# Nanobody edits against a Paulinella cupin domain

The target was a Cupin 2 conserved barrel domain-containing protein from Paulinella.

Target sequence: MRLTEKWGFSIGKRWGESNEYKYLATDNLLNYPCPQPGHKDNEVLLEKTHFRLERIHLNSNTTPYGQWNSHKESLWLLIIQGNLVVQLHGENDLRSLTSGDNLVITACHHYRVVQTDLDPGTICLGLFWSD

Starting nanobody, numbered sequentially along the chain: DVQLVESGGGLVQAGGSLGLSCAASGTIVDDPYVGWYRQAPGKQREMVATSVEDGLTAYADSAKGRFTISRDNAKNTVYLQMNSLKPEDTAVYYCNYITRINDVHSKWYWGQGTQVTVSS

This is the structural model for those sequences.
Amino acid sequence: MRLTEKWGFSIGKRWGESNEYKYLATDNLLNYPCPQPGHKDNEVLLEKTHFRLERIHLNSNTTPYGQWNSHKESLWLLIIQGNLVVQLHGENDLRSLTSGDNLVITACHHYRVVQTDLDPGTICLGLFWSD
Amino acid sequence: DVQLVESGGGLVQAGGSLGLSCAASGTIVDDPYVGWYRQAPGKQREMVATSVEDGLTAYADSAKGRFTISRDNAKNTVYLQMNSLKPEDTAVYYCNYITRINDVHSKWYWGQGTQVTVSS
Repeated sequence: MRLTEKWGFSIGKRWGESNEYKYLATDNLLNYPCPQPGHKDNEVLLEKTHFRLERIHLNSNTTPYGQWNSHKESLWLLIIQGNLVVQLHGENDLRSLTSGDNLVITACHHYRVVQTDLDPGTICLGLFWSD
Repeated sequence: DVQLVESGGGLVQAGGSLGLSCAASGTIVDDPYVGWYRQAPGKQREMVATSVEDGLTAYADSAKGRFTISRDNAKNTVYLQMNSLKPEDTAVYYCNYITRINDVHSKWYWGQGTQVTVSS
């Protein structure tokens, strides 16, 4: 078992080759099936050498107690549908996010997800980038 | 396994207050995330309040300033104090514990729910 397996919005996932674009027809990110309880689904929408854009759909899926996540990419997170509660390490408040809310989690900053919605789930757009 | 039992629901006039409690029993290995959700007729179950270890809390916009989550770890009990109640707060209220299974997965526990009805 790899010791690096941890909860994260998108840990270690890459879609296709760098700089490759798939043909994108008109799509509605809200029209995807909700994952099973306790699960999330990620889909890379766009990926280039320095960034990737993901759709993230969570159902009752949180960072396990006692774990903090981080990654080398910065992340801009936008809530499209539903609710998400996030704690950024070092902050004295939890961030309660709903549709339209967004935040930046800078590279290497530790965070955890404390709550998500149940079905139909929390849908987010995540822009990951490296400098 | 964890078992949760909510209590304290009932009928209350608009503007009134009501306190809910959730007693947990069974094996609780680590500090859980705890929360309160509610489900009104014809609607999805939605988060109302959450609390993590260290006492940090978050609330849905509809609950901010009116509801307070608290916990008594010695009694394995979570509370929701609801003030300034409105008819739109009418719902079945569920408490929720989220415990760690491993570095990737959590387990979500729910109670049976307690009905809160706010009359105008």

All structures and binding effects described here were computed, and none was measured.

## 1. D30→S + S106→T

Binder D30, in CDR1, rested against target Y65, while S106, in CDR3, only grazed target T62, T63 and P64. Carrying D30→S + S106→T, the binder was predicted to attach far less firmly than the parent sequence. No reliable complex emerged. Serine may have offered the Y65 ring too little surface, or threonine's methyl group may have crowded CDR3, but the two effects could not be separated.

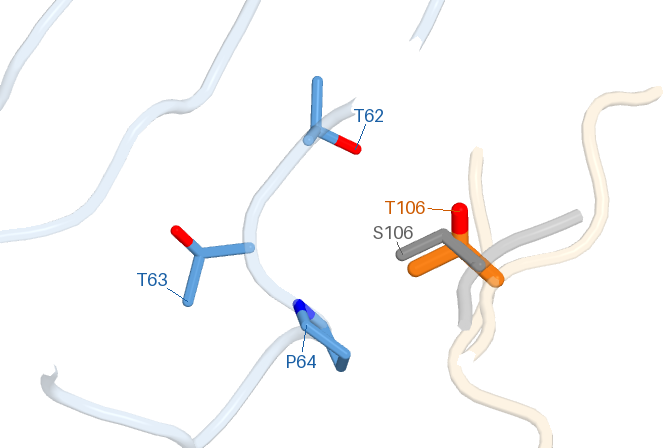
S106→T beside target T62, T63 and P64, with the old side chain in gray, the new one in orange and target residues in blue. Here and below, any dashes link polar atoms that lie close in one sampled model; the discussion ignores those that don't recur across predictions.

## 2. I98→V + N102→H

Both residues lay in the binder's CDR3, with I98 lightly touching target T62, V114 and Q115, and N102 brushing target P64. Introducing I98→V + N102→H sharply lowered predicted binding. The variant could not be placed with confidence. Valine removed a carbon and histidine added a ring, either of which might have disturbed the loop, although such sparse contacts did not explain the size of the loss.

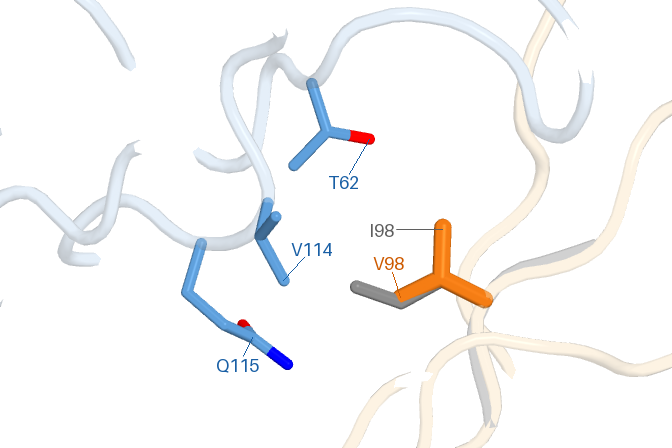
I98→V near target T62, V114 and Q115.

## 3. I98→F

This design changed only binder I98, at the fringe of target T62, V114 and Q115. The I98→F mutant was expected to bind far less avidly than the parent sequence. Its binding mode was unresolved. The site may have depended on isoleucine's particular shape, which a flat aromatic ring could not reproduce.

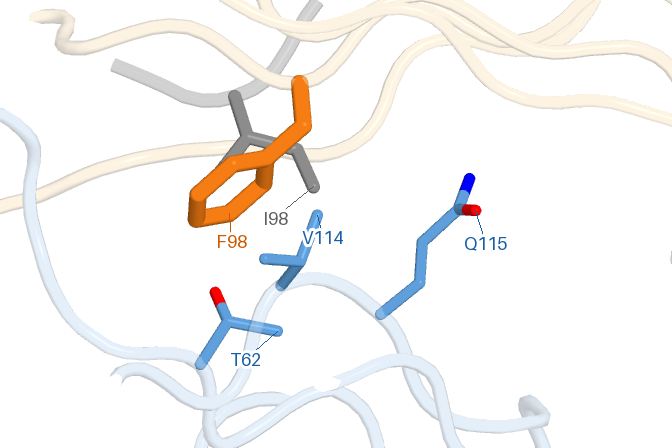
I98→F with target T62, V114 and Q115.

## 4. T50→M + R100→V

Binder T50, in CDR2, lay against target V85 and Q115 and hydrogen-bonded to the latter. R100, in CDR3, contacted target P64 and Y65. Of the parent sequence and the T50→M + R100→V variant, the better predicted binder was by far the parent. The variant had no dependable position on the target. Methionine lacked threonine's hydroxyl and valine lacked arginine's reach, so either edit could have been responsible.

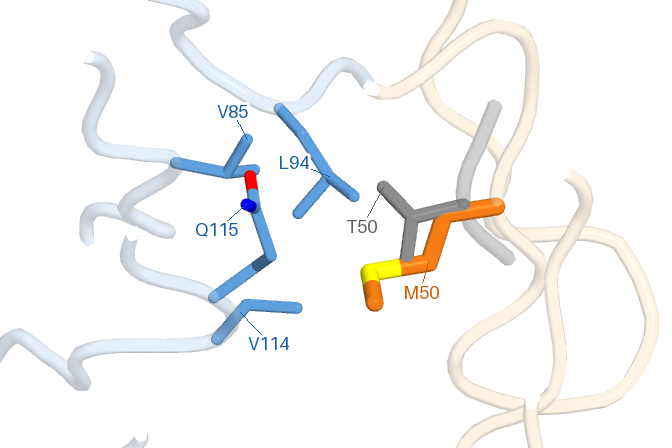
T50→M among target V85, L94, V114 and Q115.

## 5. Y33→A + N96→E

Binder Y33, in CDR1, hydrogen-bonded to the backbone of target T63 and nestled against Y65, R112 and V114. Binder N96 just reached target Q115. With Y33→A + N96→E, the binder was predicted to attach much less firmly. No credible complex was obtained. Removing the well-connected tyrosine was a plausible cause, though the new negative charge at position 96 could also have contributed.

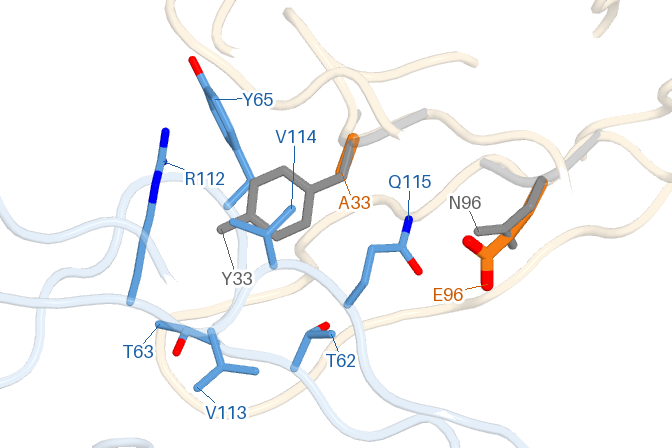
Y33→A + N96→E overlaid on the parent complex, with target T62, T63, Y65 and R112 through Q115.

## 6. E53→D

Binder E53, in CDR2, leaned on target Y65 and formed a salt bridge with target R112. Introducing E53→D raised predicted binding, and this design became the parent sequence. D53 kept both interactions and added a hydrogen bond to Y65. Being one methylene shorter, aspartate probably held its carboxylate where it could engage both partners. Nearby, binder Y33 gained contact with target T62 but lost it with R112, and binder D30 no longer rested on Y65.

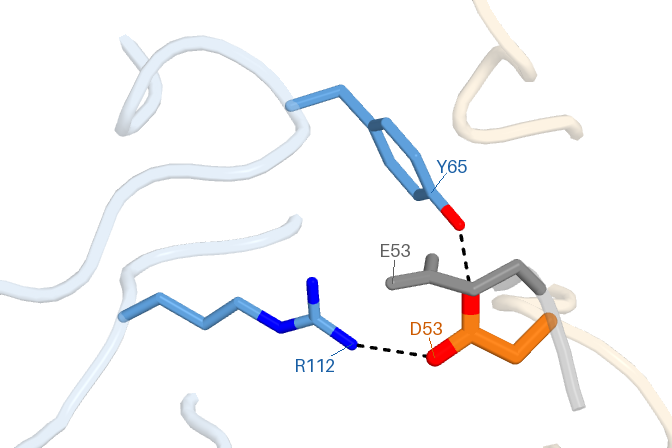
E53→D beside target Y65 and R112.

## 7. L56→I + W108→P

Binder L56, in CDR2, sat against target N92 and L94. W108, in CDR3, covered target S60 and T62 and hydrogen-bonded to the S60 backbone. The L56→I + W108→P mutant was expected to bind far less avidly than the parent sequence. Its placement was uncertain. Proline removed the indole's broad surface and hydrogen-bond donor and could have distorted the backbone, but a cost from isoleucine's different branching was not excluded.

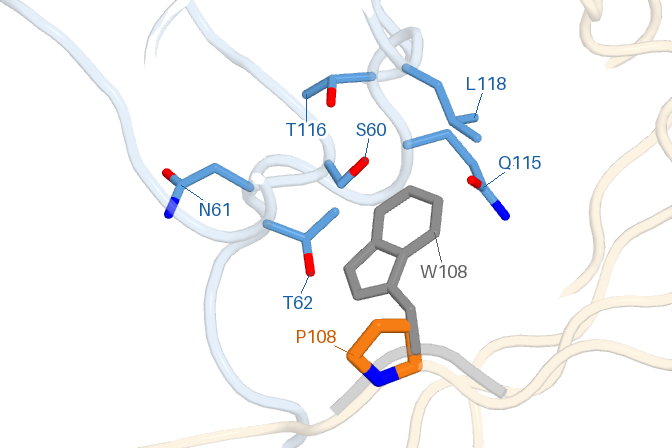
W108→P overlaid on the parent complex, with target S60, N61, T62, Q115, T116 and L118.

## 8. A58→N + N96→L

Binder A58, in CDR2, contacted target L94, and binder N96 skimmed target Q115. Between the parent sequence and the A58→N + N96→L variant, the predictions strongly favored the parent. The variant did not settle into a convincing complex. Asparagine put a larger, polar group beside a hydrophobic target residue, while leucine removed an amide near a polar one. Either mismatch might have mattered.

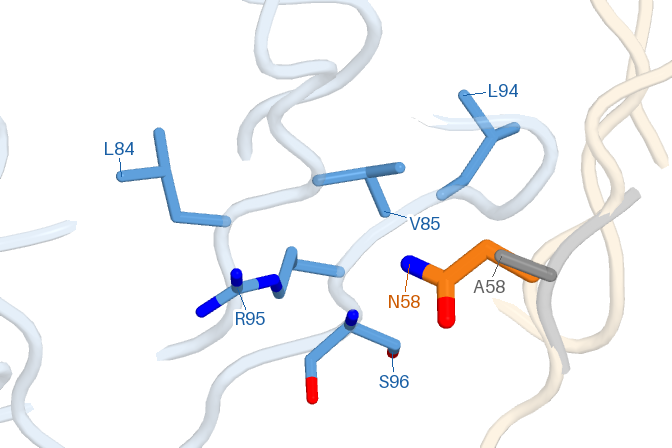
A58→N overlaid on the parent complex, with target L84, V85, L94, R95 and S96.

## 9. D103→Y

In the parent sequence, binder D103 in CDR3 hydrogen-bonded to target Q67 through both its backbone and its side chain. Carrying D103→Y, the binder was predicted to attach far less firmly. Y103 lay against Q67 but made neither hydrogen bond, and binder Y33 lost its contact with target T62. Aromatic contact apparently could not replace the polar bonds made by the compact aspartate.

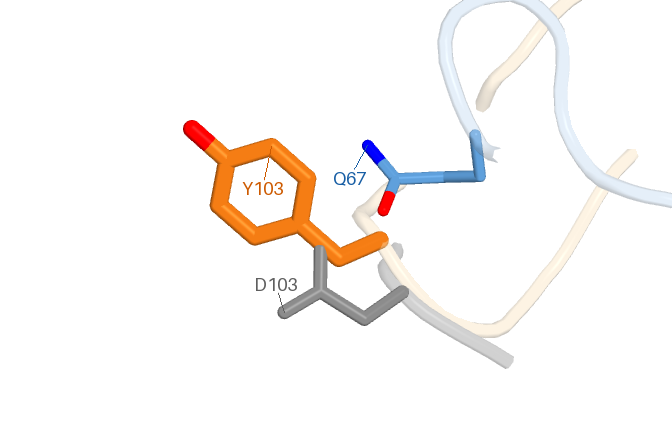
D103→Y next to target Q67.

## 10. I98→L

This edit exchanged binder I98, marginally in contact with target T62, V114 and Q115, for an isomer. Introducing I98→L greatly lowered predicted binding. No trustworthy complex was found. Since both leucine and phenylalanine had failed as single edits, hydrophobicity alone seemed insufficient. Isoleucine's exact shape may have supported CDR3, though its light target contacts could not establish this.

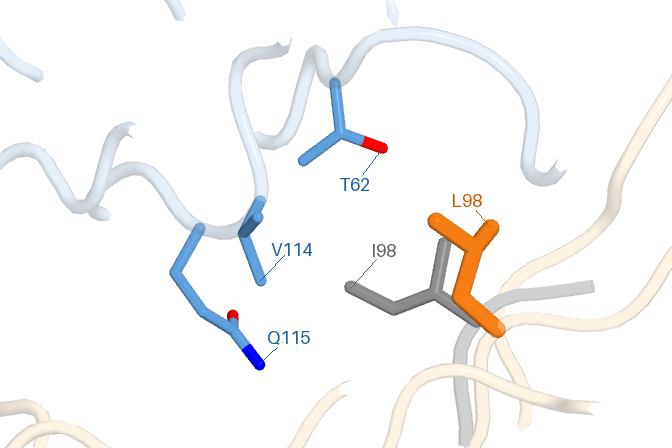
I98→L overlaid on the parent complex, near target T62, V114 and Q115.

## 11. T57→Y + D103→Y

Binder T57, in CDR2, grazed target L94, and D103 made its two hydrogen bonds to target Q67. The T57→Y + D103→Y mutant was expected to bind much less avidly than the parent sequence. Its orientation on the target was unresolved. D103→Y had been damaging alone and could have accounted for the loss. T57→Y did not rescue it, and its own effect remained unknown.

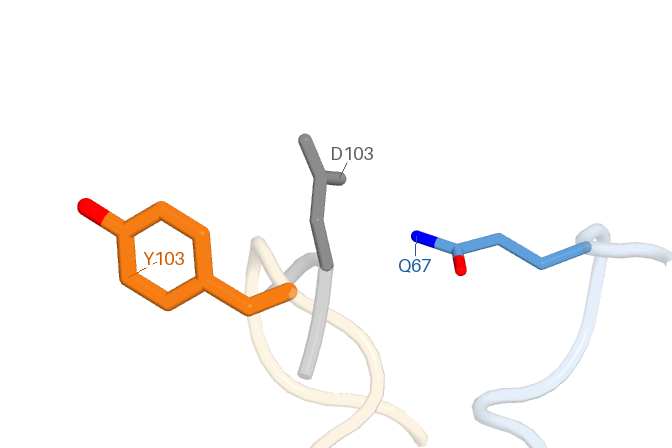
D103→Y overlaid on the parent complex, beside target Q67.

## 12. V104→A

Binder V104, in CDR3, had contacted target E5 and K6 in the starting design but only brushed P64 in the parent sequence. Of the parent and the V104→A variant, the better predicted binder was the parent, by a wide margin. A104 still brushed P64, while binder D53 lost its close fit against target Y65. These small changes did not explain the drop, though valine may have helped to shape the loop.

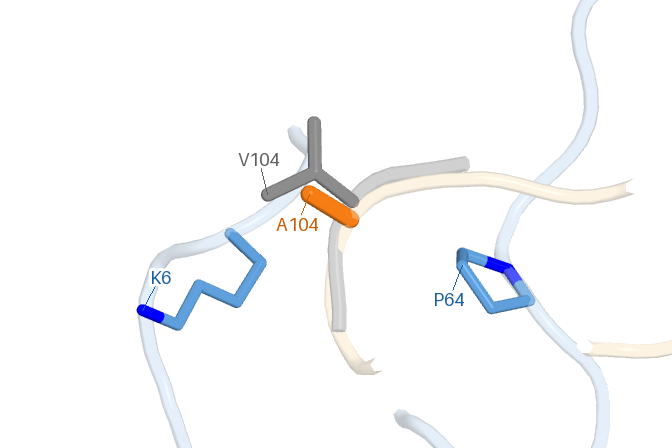
V104→A with target K6 and P64.

## 13. L56→F + Y59→F

In CDR2, binder L56 rested on target N92 and L94, and Y59 lightly touched target S96. With L56→F + Y59→F, the binder was predicted to attach far less firmly. The variant could not be positioned reliably. Both replacements of L56 had now fared poorly, consistent with a preference for leucine's shape. Each came with a second edit, however, and here the loss of the Y59 hydroxyl may have contributed.

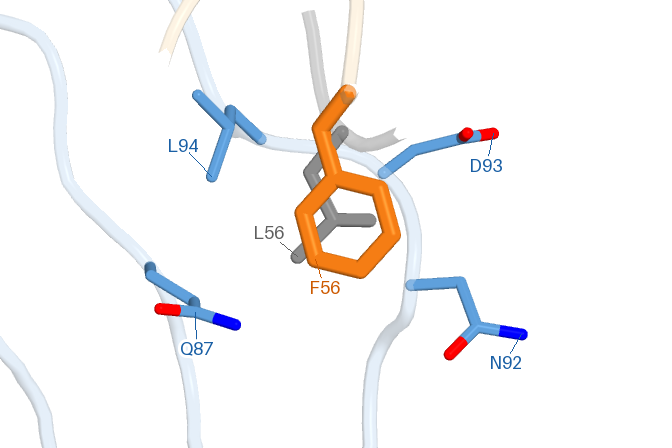
L56→F near target Q87, N92, D93 and L94.

## 14. D31→Q + P32→A

In CDR1, binder D31 lay against target Y65, and P32 just touched the same residue. Introducing D31→Q + P32→A raised predicted binding, and both edits joined D53 in the parent sequence. Q31 and A32 made much the same contacts as their predecessors. Elsewhere, binder Y33 regained target R112, V104 regained target K6, and D103 recovered a backbone-to-backbone hydrogen bond with target W7 while losing its side-chain bond to Q67. Removing a charge beside the aromatic ring, or releasing proline's backbone constraint, may have let the binder seat better. Neither edit was tested alone.

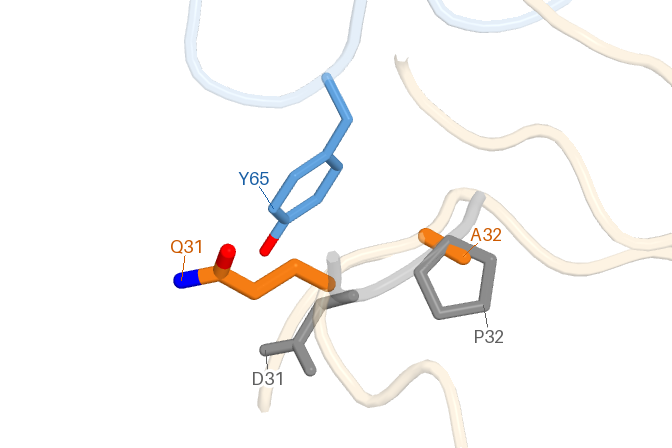
D31→Q + P32→A beside target Y65.

## 15. D53→Y

Binder D53 hydrogen-bonded to target Y65 and formed the salt bridge with target R112. The D53→Y mutant was expected to bind far less avidly than the parent sequence. No well-defined complex resulted. Tyrosine removed the negative charge and added bulk. Together with the advantage of aspartate over glutamate, this suggested that the site suited a short acidic side chain.

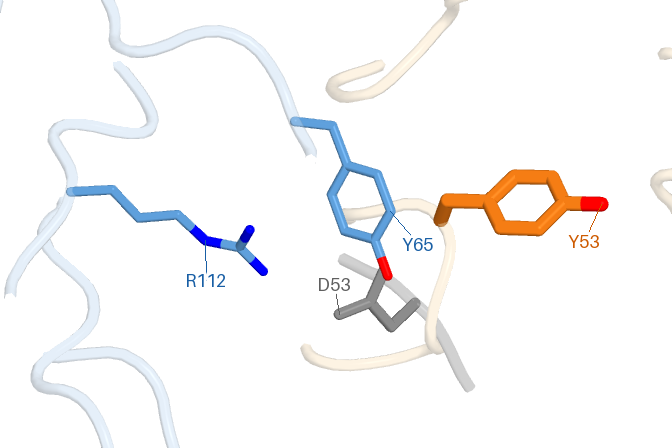
D53→Y with target Y65 and R112.

## What the target favored

The best design carried D31→Q + P32→A + E53→D. It was predicted to bind far better than the starting nanobody, with moderate confidence in the modelled interface.

Final sequence: DVQLVESGGGLVQAGGSLGLSCAASGTIVDQAYVGWYRQAPGKQREMVATSVDDGLTAYADSAKGRFTISRDNAKNTVYLQMNSLKPEDTAVYYCNYITRINDVHSKWYWGQGTQVTVSS

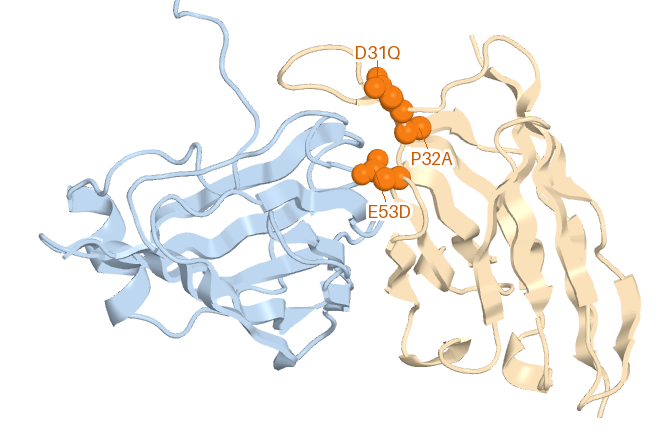
The final complex, with the target in pale blue, the binder in pale orange and side chains that differ from the start as orange spheres.

Around target Y65 and R112, the predictions favored aspartate at binder position 53, with Q31, Y33 and R100 surrounding the target's ring and alanine at position 32. Binder Y33 also bonded to the target T63 backbone. On the hydrophobic patch of target V85, L94 and V114, the best design kept small or aliphatic residues at binder T50, V52, L56 and A58. Binder T50 and framework Y37 hydrogen-bonded to target Q115, while Y37, R45 and W110 contacted target L118. In CDR3, W108 and S106 engaged target S60 and T62, and D103 and V104 reached the N-terminal segment. Many of these preferences rested on modelled contacts or paired edits alone.

Single edits gave the clearest guidance. The predictions favored keeping binder I98, D103 and V104, and avoiding tyrosine at 53 or 103, leucine or phenylalanine at 98, and alanine at 104. Even a residue with little target contact could be costly to change.